Scientist: The target is a thioredoxin family protein from Bacteroidota, with this sequence: MADMAQGNTQELQVLVFQRNDCSVCHAIEPKLKELFSRYALLQVKWIDVEEIPEMAGRYLVFTVPAVLLLYEGKEQFRLVRNFALSELEQKINKVLQYF

The starting design is an 80-residue minibinder: SKLITVKELYKLDDELYAKYVKEGLLPSEKADFLFAKFFYLLRVRAREKGITKEEVAELVPAFKEFLKEFKKFEEALAAQ

The two are predicted to dock like this:
């Protein structure tokens, strides 16, 4: 069970898409880090869409900031551009009620 | 004619987003989505084949007119 982590699709992953010259991204980043730190099960990956544009294409992320939650590689929800942290927290908690 | 860079397209995206929000052209999630997709596709074109500043200068006003018509369409649906 534990050795499935490297190829494991049972994990909860958060993808945060951002770019360097995005003022909204900078304003929300510390708040996102604080929020995610409260969830031991989340594996958070921060993606710069200018450095890795292929990742934005793979997930059809057209604008930033964007937060995607995946369970076993399957997207459960996304929030883009204009979202409240309370909305994000509520959606994370809804997914986690099944754990 | 001069090619526009991906960084210039990000700058234009930010500037026009703020302007169109102020003008009331992005009143819905779907309008916001269409705006984001438009600029995403411009950046894809810029990376893959290049796109000139002249081509962007023609496409942006056409897209703005589309947004005005889309807004009228959404308002008509809401009035039903």
């Amino acid at each position: 069970m534990a050795d499935m982590a490297q190829g494991n699709t049972q994990e909860l992953q958060v993808l945060v898409f951002q770019r360097n010259d995005c003022s909204v991204c900078h304003a929300i980043e510390p708040k996102l880090k604080e929020l995610f730190s409260r969830y031991a099960l989340l594996q958070v990956k921060w993606i710069d869409v200018e450095e890795i544009p292929e990742m934005a294409g793979r997930y059809l992320v057209f604008t930033v900031p964007a937060v995607l939650l995946l369970y076993e590689g399957k997207e459960q929800f996304r929030l883009v551009r204009n979202f409240a942290l309370s909305e994000l927290e509520q959606k994370i908690n809804k997914v986690l009620q099944y754990f | 004619s001069k090619l526009i860079t991906v960084k210039e397209l990000y700058k234009l995206d930010d500037e026009l987003y703020a302007k169109y929000v102020k003008e009331g052209l992005l009143p819905s999630e779907k309008a916001d989505f269409l705006f984001a997709k438009f600029f995403y596709l411009l950046r894809v074109r810029a990376r893959e084949k290049g796109i000139t500043k002249e081509e962007v200068a023609e496409l942006v006003p056409a897209f703005k007119e589309f947004l005005k018509e889309f807004k009228k369409f959404e308002e008509a649906l809401a009035a039903q």

How does it sit on the target?

Colleague: Every structure and outcome here is a computed prediction, with nothing measured in a lab. On binder helix 1, K7 forms a salt bridge with target E50, Y10 lies against target R19 and E50, and D14 pairs with R19. Binder Y17 rests on target R81 and hydrogen bonds to N82.

On helix 2, binder D32 forms a salt bridge with target R81. Binder F33, A36, K37 and Y40 gather around target F62, with A36 also touching T63. Binder R43 hydrogen bonds to the backbone of F62, and binder R47 leans on target P53.

Scientist: The first trial is Y10I, replacing the binder ring that lies against target R19 and E50. What happens?

Colleague: It is predicted to weaken binding, so the starting design remains the incumbent, our best so far. The variant has no reliable placement. Isoleucine is shorter and branched, and probably cannot offer those long target side chains the broad face of a ring.

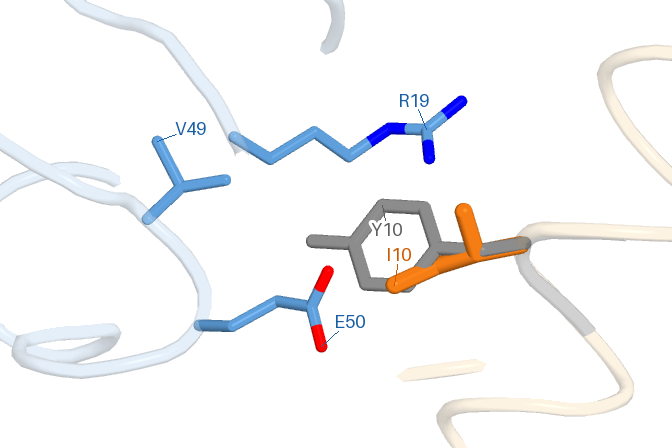
Y10I laid onto the earlier design's pose, with the old side chain gray, the new one orange, and target R19, V49 and E50 blue. The close-ups each come from a single predicted structure, whose polar contacts are dashed; only those that persist from model to model count as bonds in the text.

Scientist: What about F33A, which removes a helix 2 ring touching target F62?

Colleague: The modelled interaction gets stronger, and F33A is carried forward. A33 makes no lasting contact with the target, so the contacts don't explain the gain. Perhaps a smaller side chain eases crowding around F62.

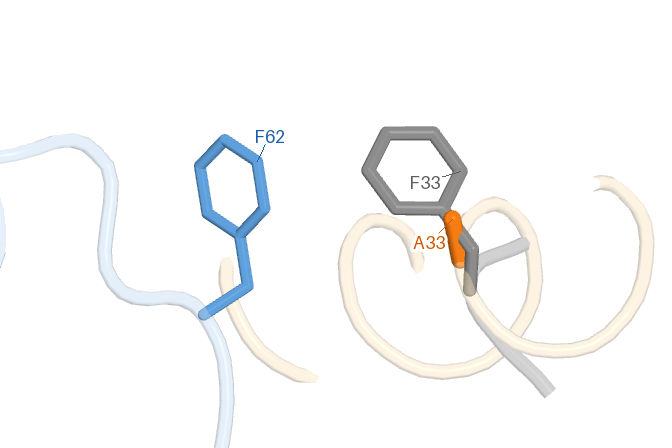
F33A beside target F62.

Scientist: On that new incumbent, R47N changes the helix 2 arginine leaning on target P53. How does it fare?

Colleague: It is predicted to bind more weakly, and its position on the target is uncertain. Arginine has a long hydrocarbon stem that can lie against a proline ring, and the short, polar asparagine may fall short of it.

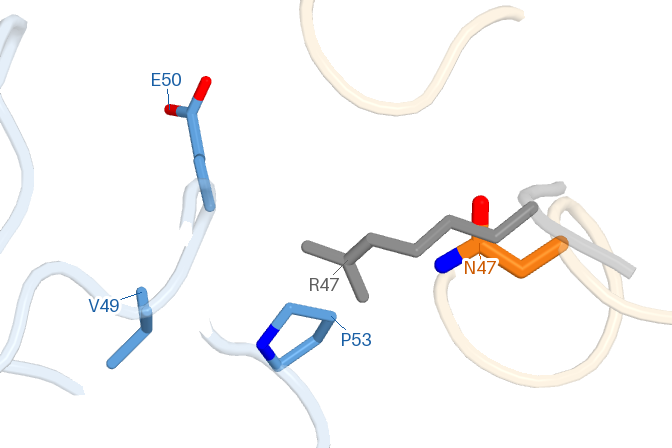
R47N near target V49, E50 and P53.

Scientist: And R47A, leaving only a methyl group where the arginine meets target P53?

Colleague: That is predicted to impair binding severely. No dependable bound arrangement emerges, but a reasonable inference is that alanine gives up nearly all the surface that reaches the proline.

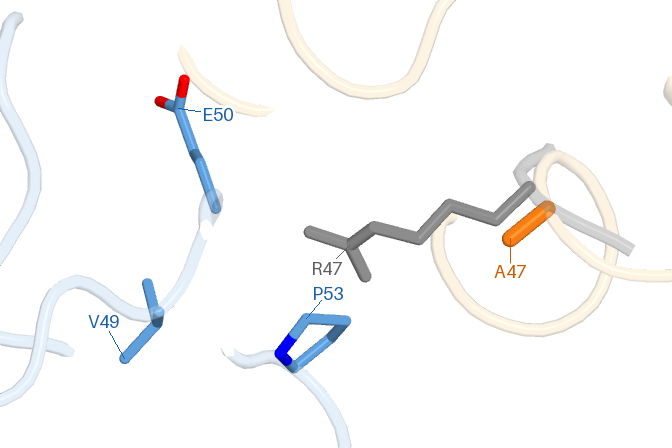
R47A with target V49, E50 and P53.

Scientist: R47K puts another long, positive side chain at the contact with target P53. What does that do?

Colleague: The modelled interaction gets much weaker, and the binder cannot be placed with confidence. Charge and length are apparently not enough. Arginine's flat guanidinium group may supply packing or polar geometry that lysine's amine lacks.

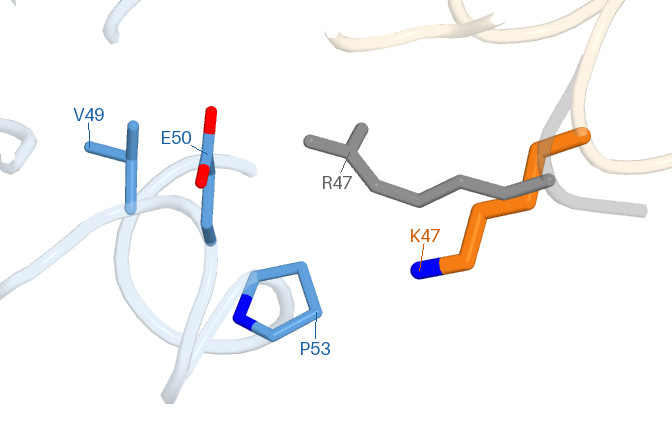
R47K alongside target V49, E50 and P53.

Scientist: On helix 1, Y17 rests on target R81 and hydrogen bonds to N82. What comes of Y17F?

Colleague: It is predicted to weaken binding. F17 still lies against R81, but without a hydroxyl it loses the bond to N82. That group is the only difference between the side chains, so the missing bond is the likely cost.

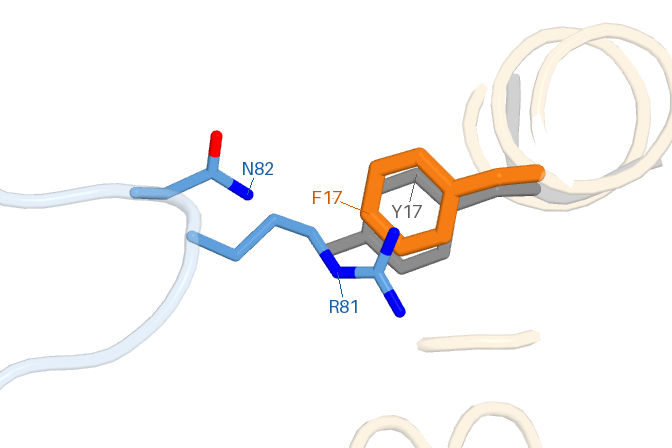
Y17F beside target R81 and N82.

Scientist: A36F puts a ring on helix 2 where alanine touches target F62 and T63. What is the effect?

Colleague: Predicted binding is about the same, and the incumbent keeps A36. F36 lies against target T63, V80 and R81, leaving F62. Binder D14 switches its salt bridge from target R19 to R81, while binder Y10 loses its packing with E50 and Y17 its packing with R81. The gains and losses seem to cancel.

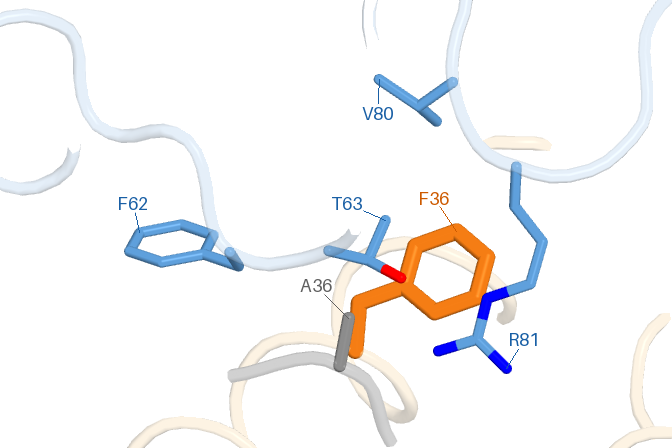
A36F among target F62, T63, V80 and R81.

Scientist: How about D14H, at the binder aspartate that pairs with target R19?

Colleague: The variant is predicted to bind more weakly, with no trustworthy pose to inspect. Histidine is bulkier and mostly neutral, so it is probably a poorer partner for the positive arginine.

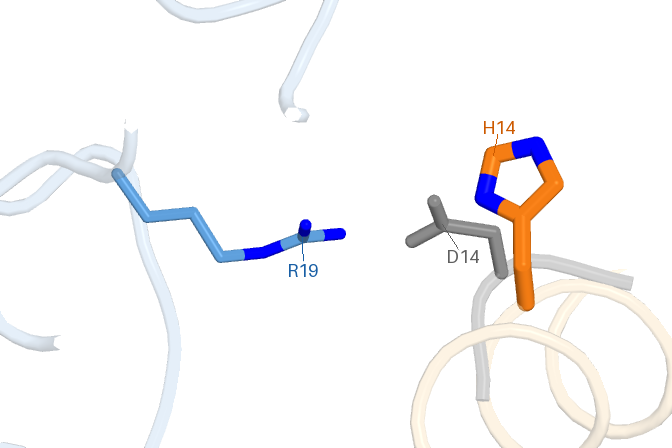
D14H next to target R19.

Scientist: Y40M exchanges a helix 2 ring lying on target F62 for a flexible hydrophobic chain. Does it matter?

Colleague: It is predicted to weaken binding greatly. Where M40 would sit is unclear. Hydrophobic character alone appears insufficient here, and the rigid aromatic ring may be what holds this stretch of helix against F62.

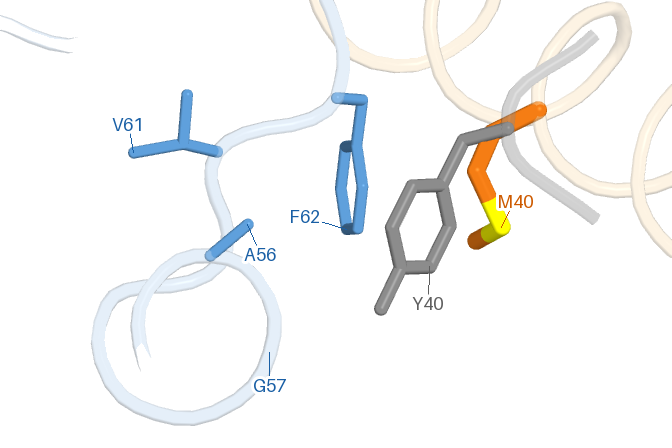
Y40M with target A56, G57, V61 and F62.

Scientist: L59K is on binder helix 3, where the leucine has no persistent contact with the target. What follows?

Colleague: It is predicted to improve binding, so the incumbent becomes F33A+L59K. K59 makes no regular target contact either, but binder D32 now packs against its salt-bridge partner, target R81. Any effect is presumably indirect, perhaps through how the helices settle together, and the contacts don't establish a cause.

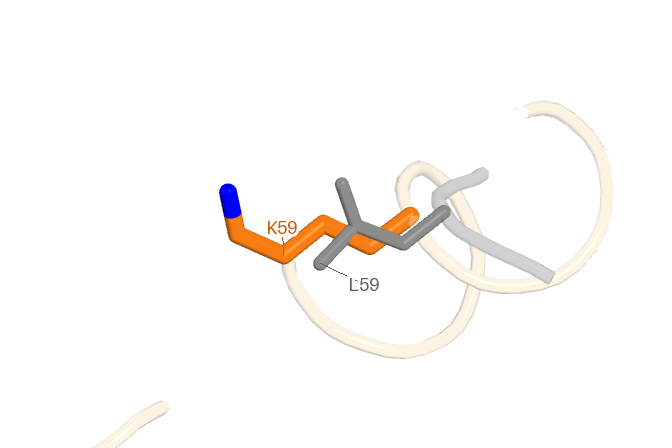
L59K, with no target residue close enough to be drawn.

Scientist: Y17D places a negative charge where the binder's tyrosine meets target R81 and N82. How does that compare?

Colleague: The modelled interaction becomes far weaker, and no convincing placement remains. An acid can pair with arginine, but only if it reaches. Aspartate is probably too short here, and it also gives up the ring that rests on R81.

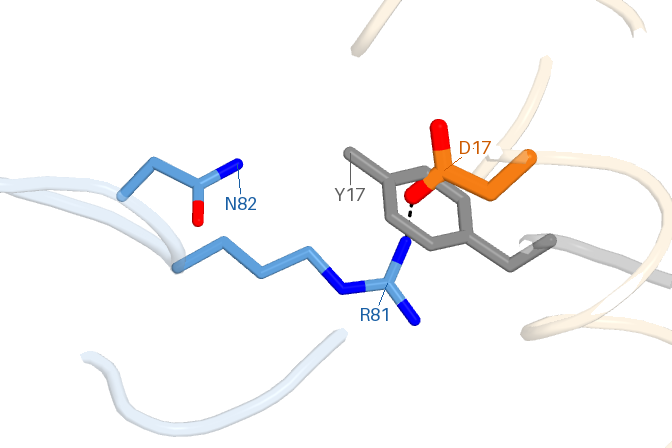
Y17D near target R81 and N82.

Scientist: Y17F comes up again, now on F33A+L59K, where the tyrosine still touches target R81 and bonds to N82. What happens here?

Colleague: This time it is predicted to impair binding greatly. F17 stays against R81 without the bond to N82, the pose shifts, and binder D32 loses its packing on R81. The hydroxyl may help fix the binder's position, and the cost of removing it appears to depend on the rest of the sequence.

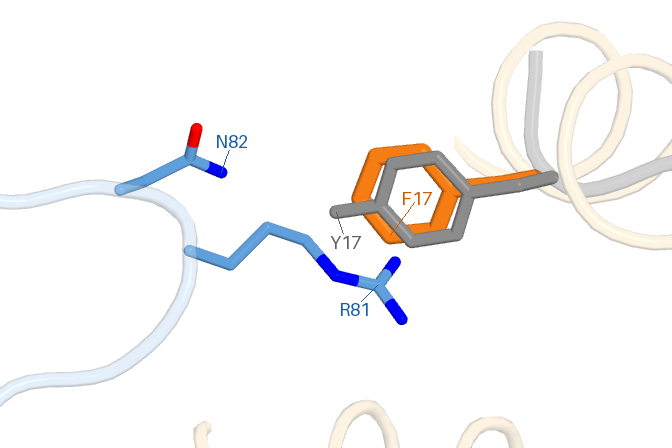
Y17F with target R81 and N82.

Scientist: R47H offers target P53 a small ring in place of the arginine lying against it. What is the result?

Colleague: It is predicted to bind much more weakly, and its pose is unresolved. Histidine is flat but short, whereas lysine is long but has no flat end. Together with asparagine and alanine, they suggest that this position depends on arginine's combination of reach and end group.

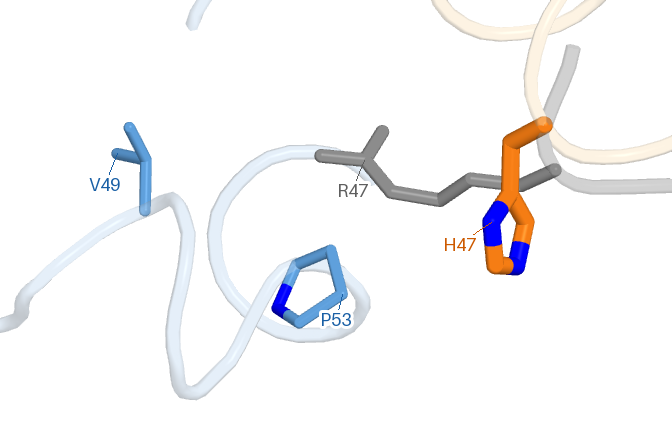
R47H beside target V49 and P53.

Scientist: Y10W enlarges the helix 1 ring that lies against target R19 and E50. How does it do?

Colleague: It is predicted to strengthen binding substantially, making F33A+L59K+Y10W the incumbent. W10 keeps the contacts with R19 and E50 and also reaches target V49 and V64. The larger indole probably covers these hydrophobic valines while still presenting a flat face to the charged side chains. That also fits the loss with the smaller isoleucine.

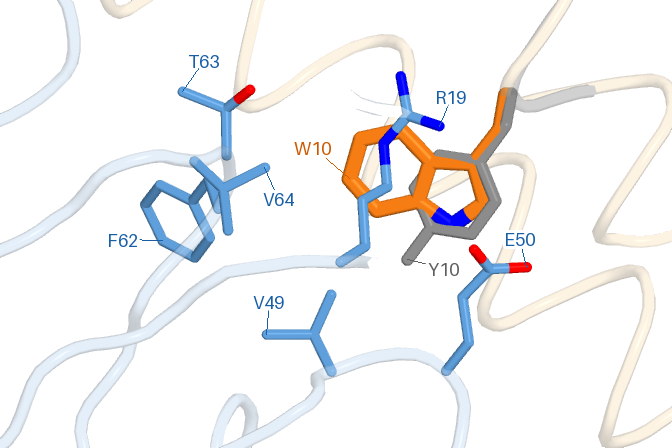
Y10W among target R19, V49, E50 and V64.

Scientist: On that incumbent, what does Y17M do to the binder's contact with target R81 and N82?

Colleague: The modelled interaction weakens sharply. M17 still touches R81, but the hydrogen bond to N82 is gone, as is binder D32's salt bridge with R81. As with phenylalanine, packing alone seems unable to replace a ring tipped with a hydroxyl.

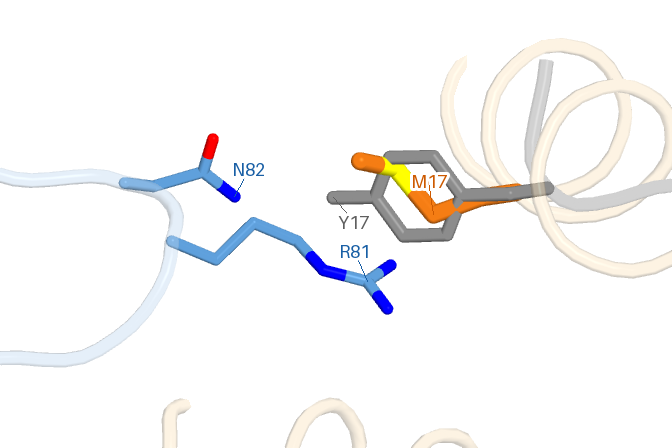
Y17M alongside target R81 and N82.

Scientist: D14E lengthens the binder acid paired with target R19. What changes?

Colleague: Predicted binding is essentially unchanged, and D14 stays. E14 forms the same salt bridge with R19. Glutamate and arginine are both flexible, which probably lets them absorb the extra methylene while keeping their charges together.

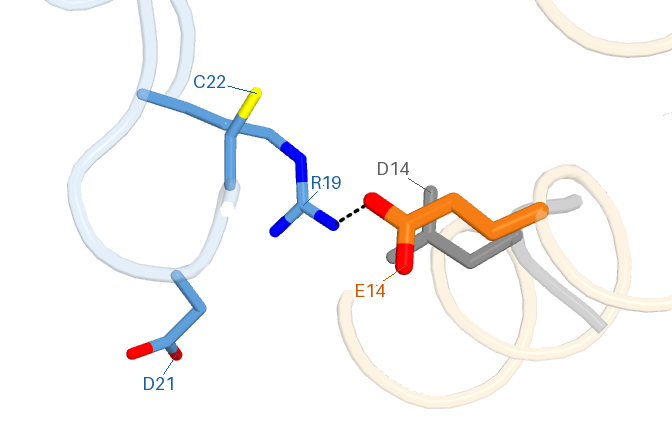
D14E near target R19, D21 and C22.

Scientist: W10S puts a small polar residue where the indole spans target R19, V49, E50 and V64. How does that fare?

Colleague: It is predicted to bind far more weakly. S10 retains only the contact with R19, and target R81 trades its salt bridge with binder D32 for one with binder D13. Uncovering the valines is a likely cost, in keeping with a preference for a large ring here.

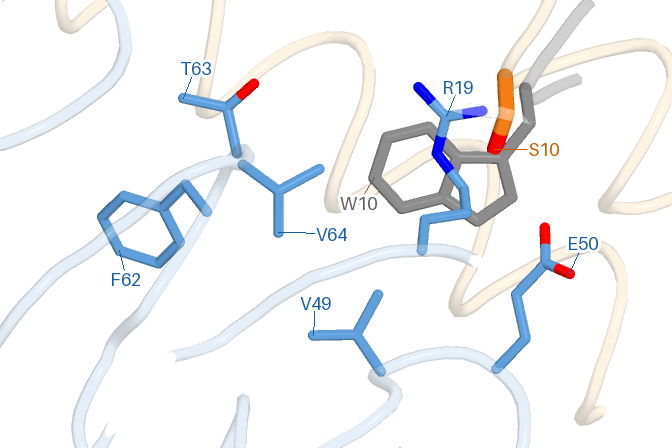
W10S with target R19, V49, E50 and V64.

Scientist: And D14M, which swaps the acid paired with target R19 for an uncharged chain?

Colleague: That substitution is predicted to impair binding heavily. M14 only grazes target R19, T63, V64 and R81. Binder W10 gains contact with T63 but loses E50, and R81 again pairs with binder D13 instead of D32. With glutamate tolerated and both histidine and methionine unfavorable, negative charge looks like the important property.

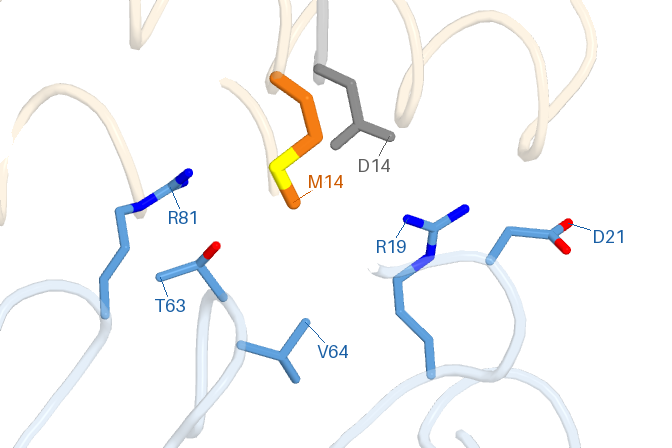
D14M among target R19, T63, V64 and R81.

Scientist: In the incumbent, binder D32 packs against target R81, forms a salt bridge with it and hydrogen bonds to N82. What does D32E do?

Colleague: The modelled interaction gets weaker, so D32 is retained. E32 merely brushes N82, and R81 pairs with binder D13. Unlike position 14, this site seems sensitive to length, with the extra methylene probably carrying the carboxylate out of alignment.

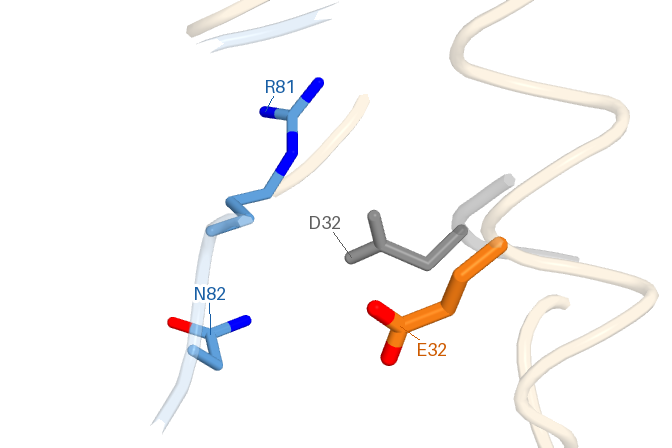
D32E beside target R81 and N82.

Scientist: Which design comes out best overall?

Colleague: It is Y10W+F33A+L59K, which is predicted to bind far more tightly than the start and has a confidently modelled interface. Its sequence is: SKLITVKELWKLDDELYAKYVKEGLLPSEKADALFAKFFYLLRVRAREKGITKEEVAEKVPAFKEFLKEFKKFEEALAAQ

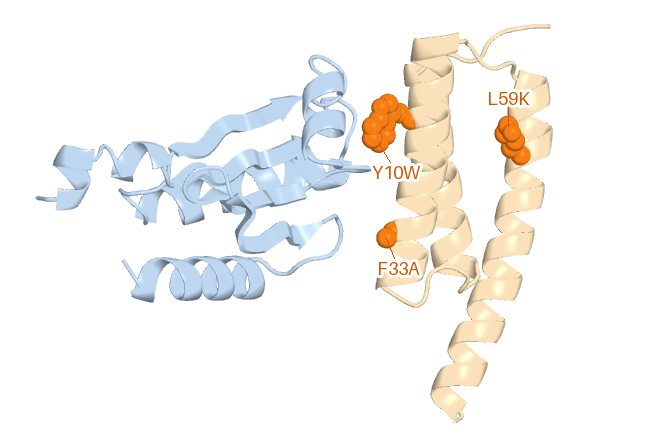
The whole final complex, with the target pale blue, the binder pale orange and the side chains changed by Y10W+F33A+L59K as orange spheres.

Scientist: So what does this target want from a binder?

Colleague: On binder helix 1, the predictions favor tryptophan at 10, spanning target R19, V49, E50 and V64, and an acid of either length at 14 to pair with R19. Target R81 and N82 are best served by tyrosine at binder position 17, with both ring and hydroxyl, and the short aspartate at 32.

Further along helix 2, they favor tyrosine at 40 against target F62 and arginine at 47 against P53. Binder K7, K37 and R43 also touch the target, though no trial tests them. Alanine is preferred to phenylalanine at 33 and lysine to leucine at 59, both without lasting target contact, while a ring at 36 brings no net gain.

The changes to avoid, by these predictions, are shrinking position 10, neutralizing 14, removing the hydroxyl or ring at 17, lengthening 32, trading the ring at 40 for methionine, and replacing the arginine at 47, even with lysine.